# An antibody against a DUF2470 protein from Agrococcus

A histidine stands out from a helix on our target, a DUF2470 domain-containing protein from Agrococcus. Its ring can both form hydrogen bonds and lie against nonpolar side chains, and the surface around it is just as mixed, with hydrophobic patches and several acidic residues.

Here is the target: MTFRYTDDVIEAVVHHMNGDHGDDQLAIVREHARPDAASATLVTLGADGLGFDVEVPEGPELVTERVTVAWPMPIAERADIRRAVVALMPRENTD

And here is our starting antibody Fv: VH: QVQLVQSGAEVKKPGSSVKVSCKASGGSFSTYIYHWVRQAPGQGLEWIGRIDPFLEMTNYNQKFKGRATITADKSTSTAYMELSSLRSEDTAVYYCARPESRGERRFAYWGQGTLVTVSS VL: QIQLTQSPSSLSASVGDRVTITCSASSSSNRLYWYQQKPGKAPKAWIYYISNLQSGVPSRFSGSGSGTDYTLTISSLQPEDFATYYCQQTYLRRATFGGGTKVEIK

Co-folded model of the target and the binder:
Amino acid sequence: MTFRYTDDVIEAVVHHMNGDHGDDQLAIVREHARPDAASATLVTLGADGLGFDVEVPEGPELVTERVTVAWPMPIAERADIRRAVVALMPRENTD
Amino acid sequence: QVQLVQSGAEVKKPGSSVKVSCKASGGSFSTYIYHWVRQAPGQGLEWIGRIDPFLEMTNYNQKFKGRATITADKSTSTAYMELSSLRSEDTAVYYCARPESRGERRFAYWGQGTLVTVSS
Amino acid sequence: QIQLTQSPSSLSASVGDRVTITCSASSSSNRLYWYQQKPGKAPKAWIYYISNLQSGVPSRFSGSGSGTDYTLTISSLQPEDFATYYCQQTYLRRATFGGGTKVEIK
Repeated sequence: MTFRYTDDVIEAVVHHMNGDHGDDQLAIVREHARPDAASATLVTLGADGLGFDVEVPEGPELVTERVTVAWPMPIAERADIRRAVVALMPRENTD
Repeated sequence: QVQLVQSGAEVKKPGSSVKVSCKASGGSFSTYIYHWVRQAPGQGLEWIGRIDPFLEMTNYNQKFKGRATITADKSTSTAYMELSSLRSEDTAVYYCARPESRGERRFAYWGQGTLVTVSS
Repeated sequence: QIQLTQSPSSLSASVGDRVTITCSASSSSNRLYWYQQKPGKAPKAWIYYISNLQSGVPSRFSGSGSGTDYTLTISSLQPEDFATYYCQQTYLRRATFGGGTKVEIK
């Protein structure tokens, strides 16, 4: 509740996720918000969660919609953001 | 100038563990994904796993399930790979590798390799 | 899970020969890479995204792919090209190497 989302924190997370985790972001959006999403770009984050610009089909065209994926856990410190982002990703290490 | 410098060769007994280090220079450490690859004598390349130091997230080849642990120390710009319950077939050269740039998947930069010998 | 089958496992060729190495993947992807490795050395990135040559790689090398089948071709083999070549494919947060093809002097 008291964690402050500074511009530096937001920029660092957005930059890293868009650079290295684009496929994962699309999977997050498809699982948690818009199963029909064609693309997902992280643009911000805050108390409400991860803010994506998402392209979705609307007839023969794609339109951009702002989609928020809520945090799966409370965010009290910066380390919680990385834990929450990891928790949202598709699971890979299964038996 | 990107460099990956690994720790020196090790001789280990079966059942023990080894921890290999990979010190990165020439860029922001947390920006890149670090991979571990091994090569047994006369054999091919085998991907072990990777770490994203920014997210502190690891991913592993299922073959190494429960035996490999990849970590990173941001303060020293060093990635680590620990392999436990060593067997003779774990004798190999262990490499760390890094992509060319962020978002890139080719392994453009490789460490010099660390020979780990497991003798019975 | 990614599976790569590389063939042949080894070949013998003469300087000047045209050499073709194949890599068959379990799925189609443009995230296919080739590496050159000489004995006692770490691998070098050689070809990326199927057909792009790494800086410093001679133009006699080329890469191509169709469906799930990918090739590395050396148009006229040179003495410095005797090495082992590995294909690699990546998917999400995982990577897999092919078994390698050793190119030897005849």

Antibody residues carry the label VH or VL and are numbered sequentially along each chain. We compare each candidate with the baseline, the best design so far. All the structures and changes in binding come from computation, not measurement.

## The target's histidines

We begin with VH D52L, in CDR-H2, which is predicted to bind worse. VH Asp52 hydrogen-bonds to target His16, our opening histidine, and to target His21. Leucine is similar in size but has no side-chain oxygens to make those bonds. That is the likely cost, although the candidate yields no reliable pose to check. We keep aspartate.

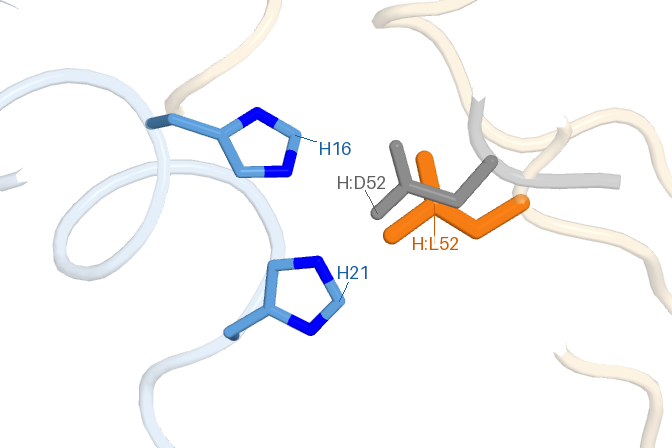
VH D52L beside target His16 and His21, with the old side chain gray, the new one orange and target residues blue. In every panel, a dashed line is a polar contact in that particular model; the text counts only contacts that most of the models share.

## CDR-L3, CDR-H3 and the acidic surface

With VL L92R, predicted binding is stronger. The leucine rests against target Asp23, while the arginine only brushes target Asp23, Asp24, Ala27, Pro90 and Asp95. Nearby, VL Arg94 loses its packing against target Glu92. A positive charge may suit these acidic surroundings, but no salt bridge appears at the swapped position. This becomes the baseline.

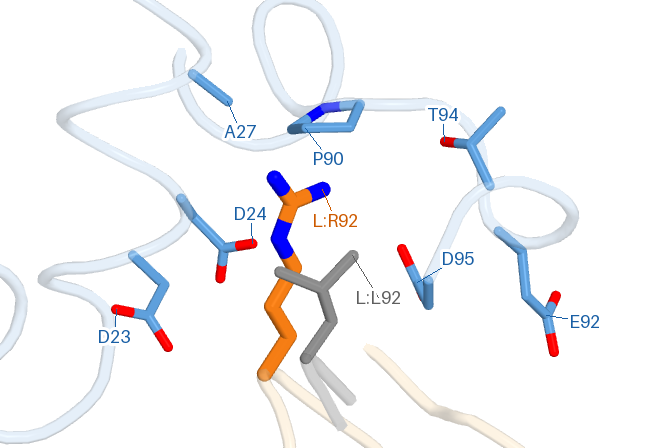
VL L92R with target Asp23, Asp24, Ala27, Pro90 and Asp95.

Next comes VL R94L, and predicted binding hardly moves. Arginine's salt bridge to target Glu92 gives way to leucine packing against target Glu92 and Thr94, apparently an even trade. The arginine stays.

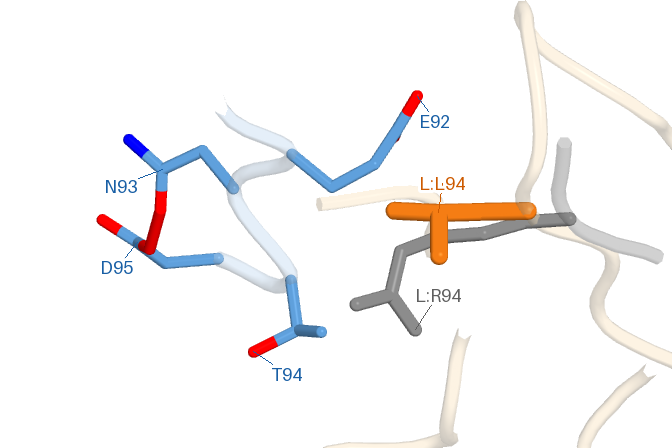
VL R94L with target Glu92, Asn93, Thr94 and Asp95.

Now we pair VH R102D with VL R92L and get a better predicted binder. VH Arg102 lies against target His15, whereas the aspartate just grazes target Gly19. The restored VL Leu92 packs against target Asp23, Asp24 and Pro90, and its backbone hydrogen-bonds to that Asp23. VH Arg105 also gains a salt bridge to target Asp23, and VL Arg93 settles against target Asp24.

We carry both swaps forward. Notice that this design differs from the start only by VH R102D, yet outranks a candidate that already beat the start. So the aspartate appears useful, though its own faint contact does not explain why.

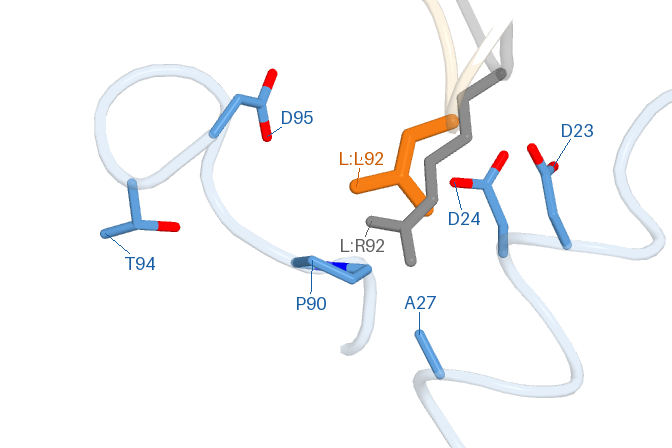
VL R92L with target Asp23, Asp24, Ala27 and Pro90.

## CDR-H2 and the hydrophobic patch

Together, VH R50H and VH L55Y are predicted to impair binding severely. In the baseline, VH Arg50 forms a salt bridge with target Asp20, and VH Leu55 nestles among target His16, Met17, His21, Arg82 and Val85. Histidine is shorter than arginine and mostly neutral, and tyrosine may fit poorly in a space that suits leucine. With simultaneous swaps and no dependable pose, we cannot divide the blame. Neither is kept.

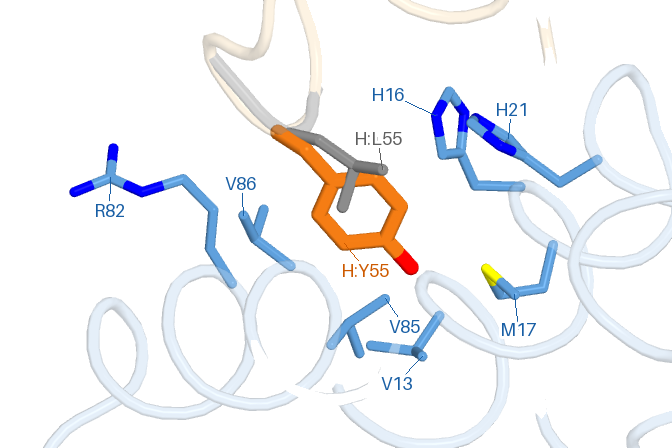
VH L55Y among target His16, Met17, His21, Arg82 and Val85.

The candidate with VH M57R is a far poorer predicted binder. Methionine lays its flexible, nonpolar chain across target Val86 and Met89. The arginine cannot be placed with confidence, but bringing a charge onto that greasy surface would plausibly be costly. We stay with methionine.

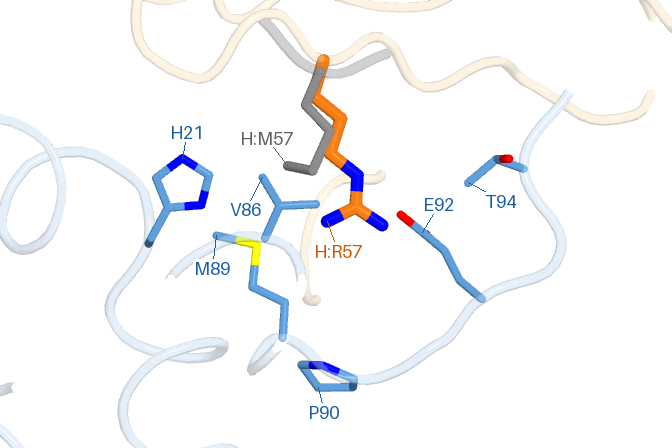
VH M57R near target His21, Val86, Met89 and Pro90.

## VL around target Asp23 and Glu92

In CDR-L1, VL R31V is predicted to improve binding. The arginine, salt-bridged to target Asp23 in the starting design, only skims it in the current baseline. Valine makes no lasting target contact, but VL Tyr91 now packs against that aspartate. Perhaps the shorter side chain helps indirectly by making room for a neighbour. Valine joins the baseline.

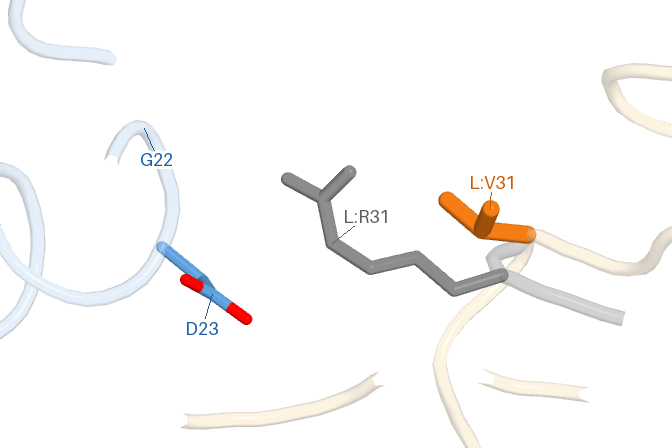
VL R31V beside target Gly22 and Asp23.

Take VL T90I, in CDR-L3: predicted binding is much weaker. Threonine and isoleucine both make only glancing contact with target Asp23. Farther away, VH Leu55 loses its packing against target Val85, and VH Asp52 ends up near the like charge of target Asp20. The local contacts don't explain so large a loss, though threonine's small size or hydroxyl may help shape the loop. We retain it.

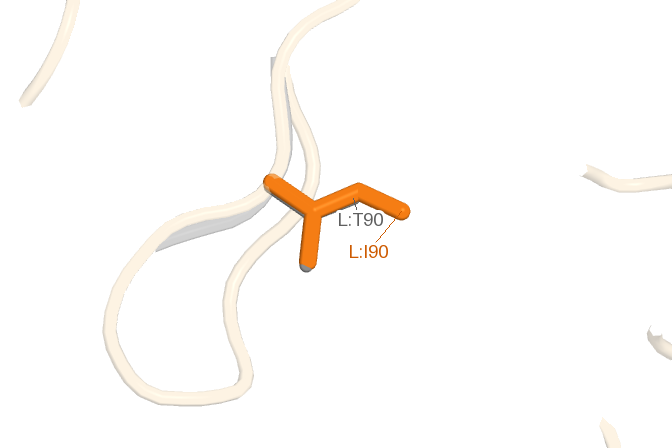
VL T90I, with no target residue near enough to draw.

On this baseline, VL R94L is predicted to bind about as well as the arginine version. Packing against target Glu92 replaces the salt bridge to it, which suggests that this charge pair offers little net advantage. The baseline stands.

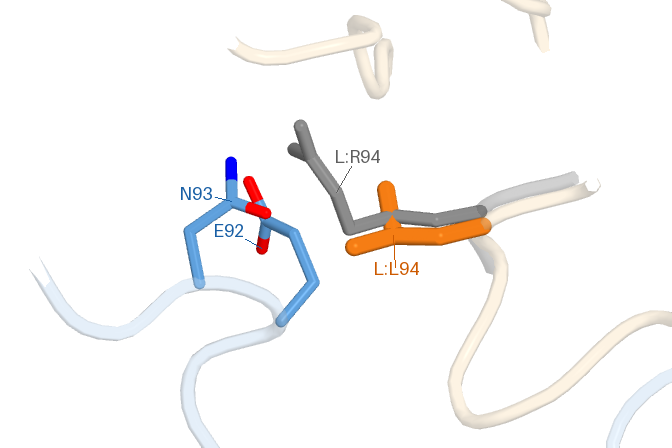
VL R94L beside target Glu92 and Asn93.

## The VH loops around target Met17 to His21

The CDR-H3 swap VH E104S gives a better predicted binder. Neither side chain holds a steady contact with the target. Next door, however, VH Gly103 gains a backbone-to-backbone hydrogen bond with target Gly19. Some packing is lost: VH Asp52 against target His16, VL Tyr91 against target Asp23, and VL Arg93 against target His21. One reading is that shedding a negative charge lets the loop settle beside an acidic stretch of the target. Serine goes forward.

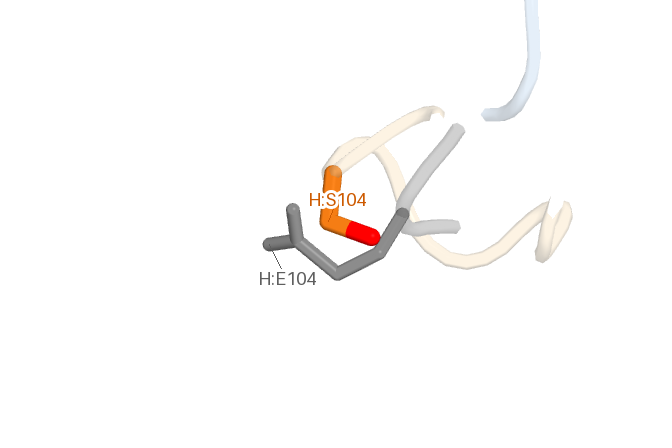
VH E104S, with no target residue close enough to show.

With VH L55T, the antibody is predicted to bind far worse. Leucine here touches target Met17, His21 and Val85, and the threonine candidate has no trustworthy pose. Shorter and more polar, threonine probably cannot fill the same space. A need for leucine's size and nonpolar shape would also fit the earlier tyrosine candidate. Leucine remains.

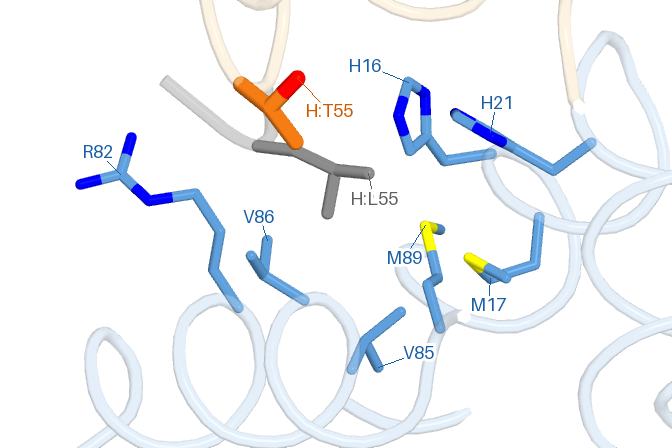
VH L55T among target Met17, His21, Arg82 and Val85.

VH R105S leaves predicted binding essentially level. Arginine leans on target Asp20, while serine finds no stable partner. Elsewhere, VH Ser101 gains a hydrogen bond to target Asp20, and VH Leu55 picks up target Arg82 and Val86. Meanwhile VL Leu92 loses its backbone bond to target Asp23 and its packing against target Asp24. Gains and losses seem to cancel, and we keep the baseline.

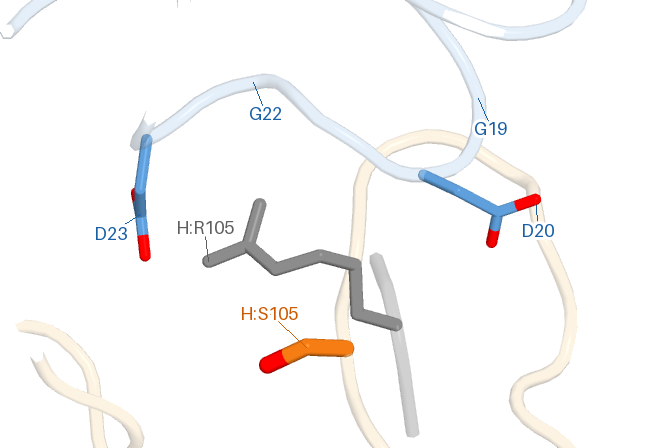
VH R105S with target Gly19, Asp20, Gly22 and Asp23.

For VH G103S, predicted binding is far weaker. Glycine's backbone hydrogen bond to target Gly19 disappears, and serine merely brushes target Asn18 and Gly19. VH Asp52 regains packing against target His16, as does VL Arg93 against target His21, but evidently this does not compensate. Glycine can adopt backbone angles that are difficult for other residues, and this loop may need them. We keep it.

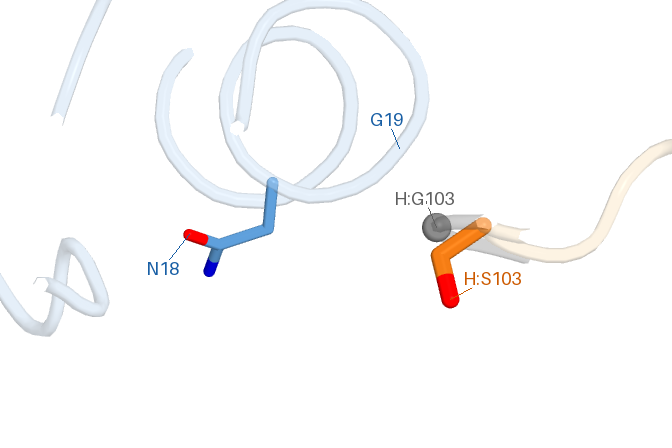
VH G103S beside target Asn18 and Gly19.

## The target's Glu92 loop and His16 helix

We try VL R94L with VH Ser104 now in place, and again predicted binding is about the same. This time the salt bridge to target Glu92 goes with no steady leucine contact to replace it. So the bridge itself probably adds little, perhaps because water competes for both charges. The baseline is unchanged.

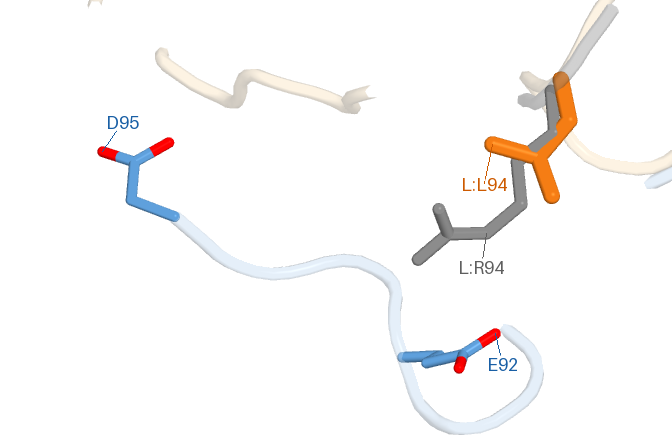
VL R94L with target Glu92 and Asp95.

In CDR-H2, VH F54M is predicted to impair binding greatly. The phenylalanine ring covers target Ala12, Val13 and His16 along one face of the helix. Methionine reaches only the histidine, and neighbouring VH Leu55 loses target Met17. A flexible chain seems a poor substitute for a broad, rigid ring, so phenylalanine stays.

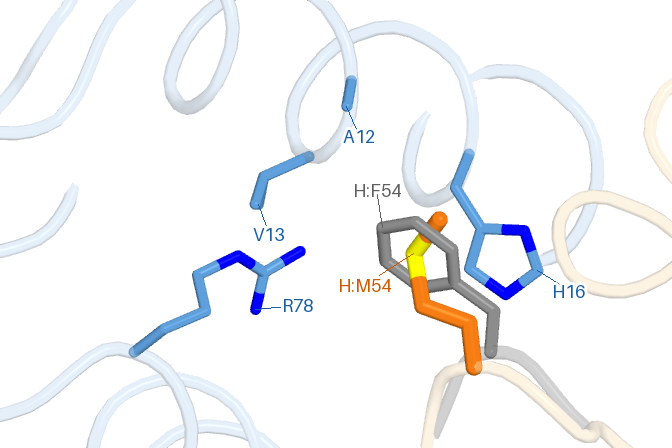
VH F54M with target Ala12, Val13, His16 and Arg78.

## The whole interface

Our best design is the baseline established by VH E104S, which also carries VH R102D and VL R31V. It is predicted to bind far better than the start, and its interface is modelled with confidence.

Here is its sequence: VH: QVQLVQSGAEVKKPGSSVKVSCKASGGSFSTYIYHWVRQAPGQGLEWIGRIDPFLEMTNYNQKFKGRATITADKSTSTAYMELSSLRSEDTAVYYCARPESDGSRRFAYWGQGTLVTVSS VL: QIQLTQSPSSLSASVGDRVTITCSASSSSNVLYWYQQKPGKAPKAWIYYISNLQSGVPSRFSGSGSGTDYTLTISSLQPEDFATYYCQQTYLRRATFGGGTKVEIK

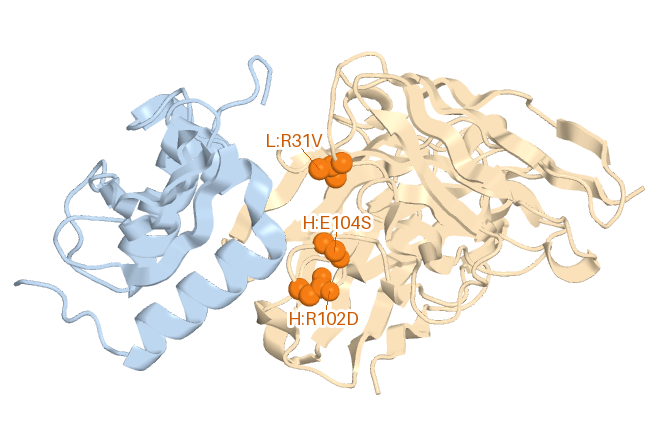
The final complex, with the target pale blue, the antibody pale orange and side chains that differ from the start as orange spheres.

So what does this target want? The predictions favor a closely fitted CDR-H2. VH Asp52 offers hydrogen bonds to target His16 and His21, and VH Phe54 lays an aromatic ring on the helix. VH Leu55 fits a medium-sized nonpolar side chain among target Met17, His21 and Val85, while VH Met57 covers target Val86 and Met89. In the model, VH Glu56 also pairs with target Arg82, and VL Arg93 with target Asp24, though no candidate tests either.

Around that core, the predictions favor aspartate at VH 102, glycine at VH 103 for backbone contact with target Gly19, and small, neutral residues at VH 104 and VL 31. VL 92 accommodates leucine or arginine, and the positive charges at VL 94 and VH 105 appear dispensable. They argue against putting charge on the hydrophobic patch, removing the histidines' polar partner, shrinking the nonpolar side chains of CDR-H2, or adding bulk at VH Gly103 or VL Thr90.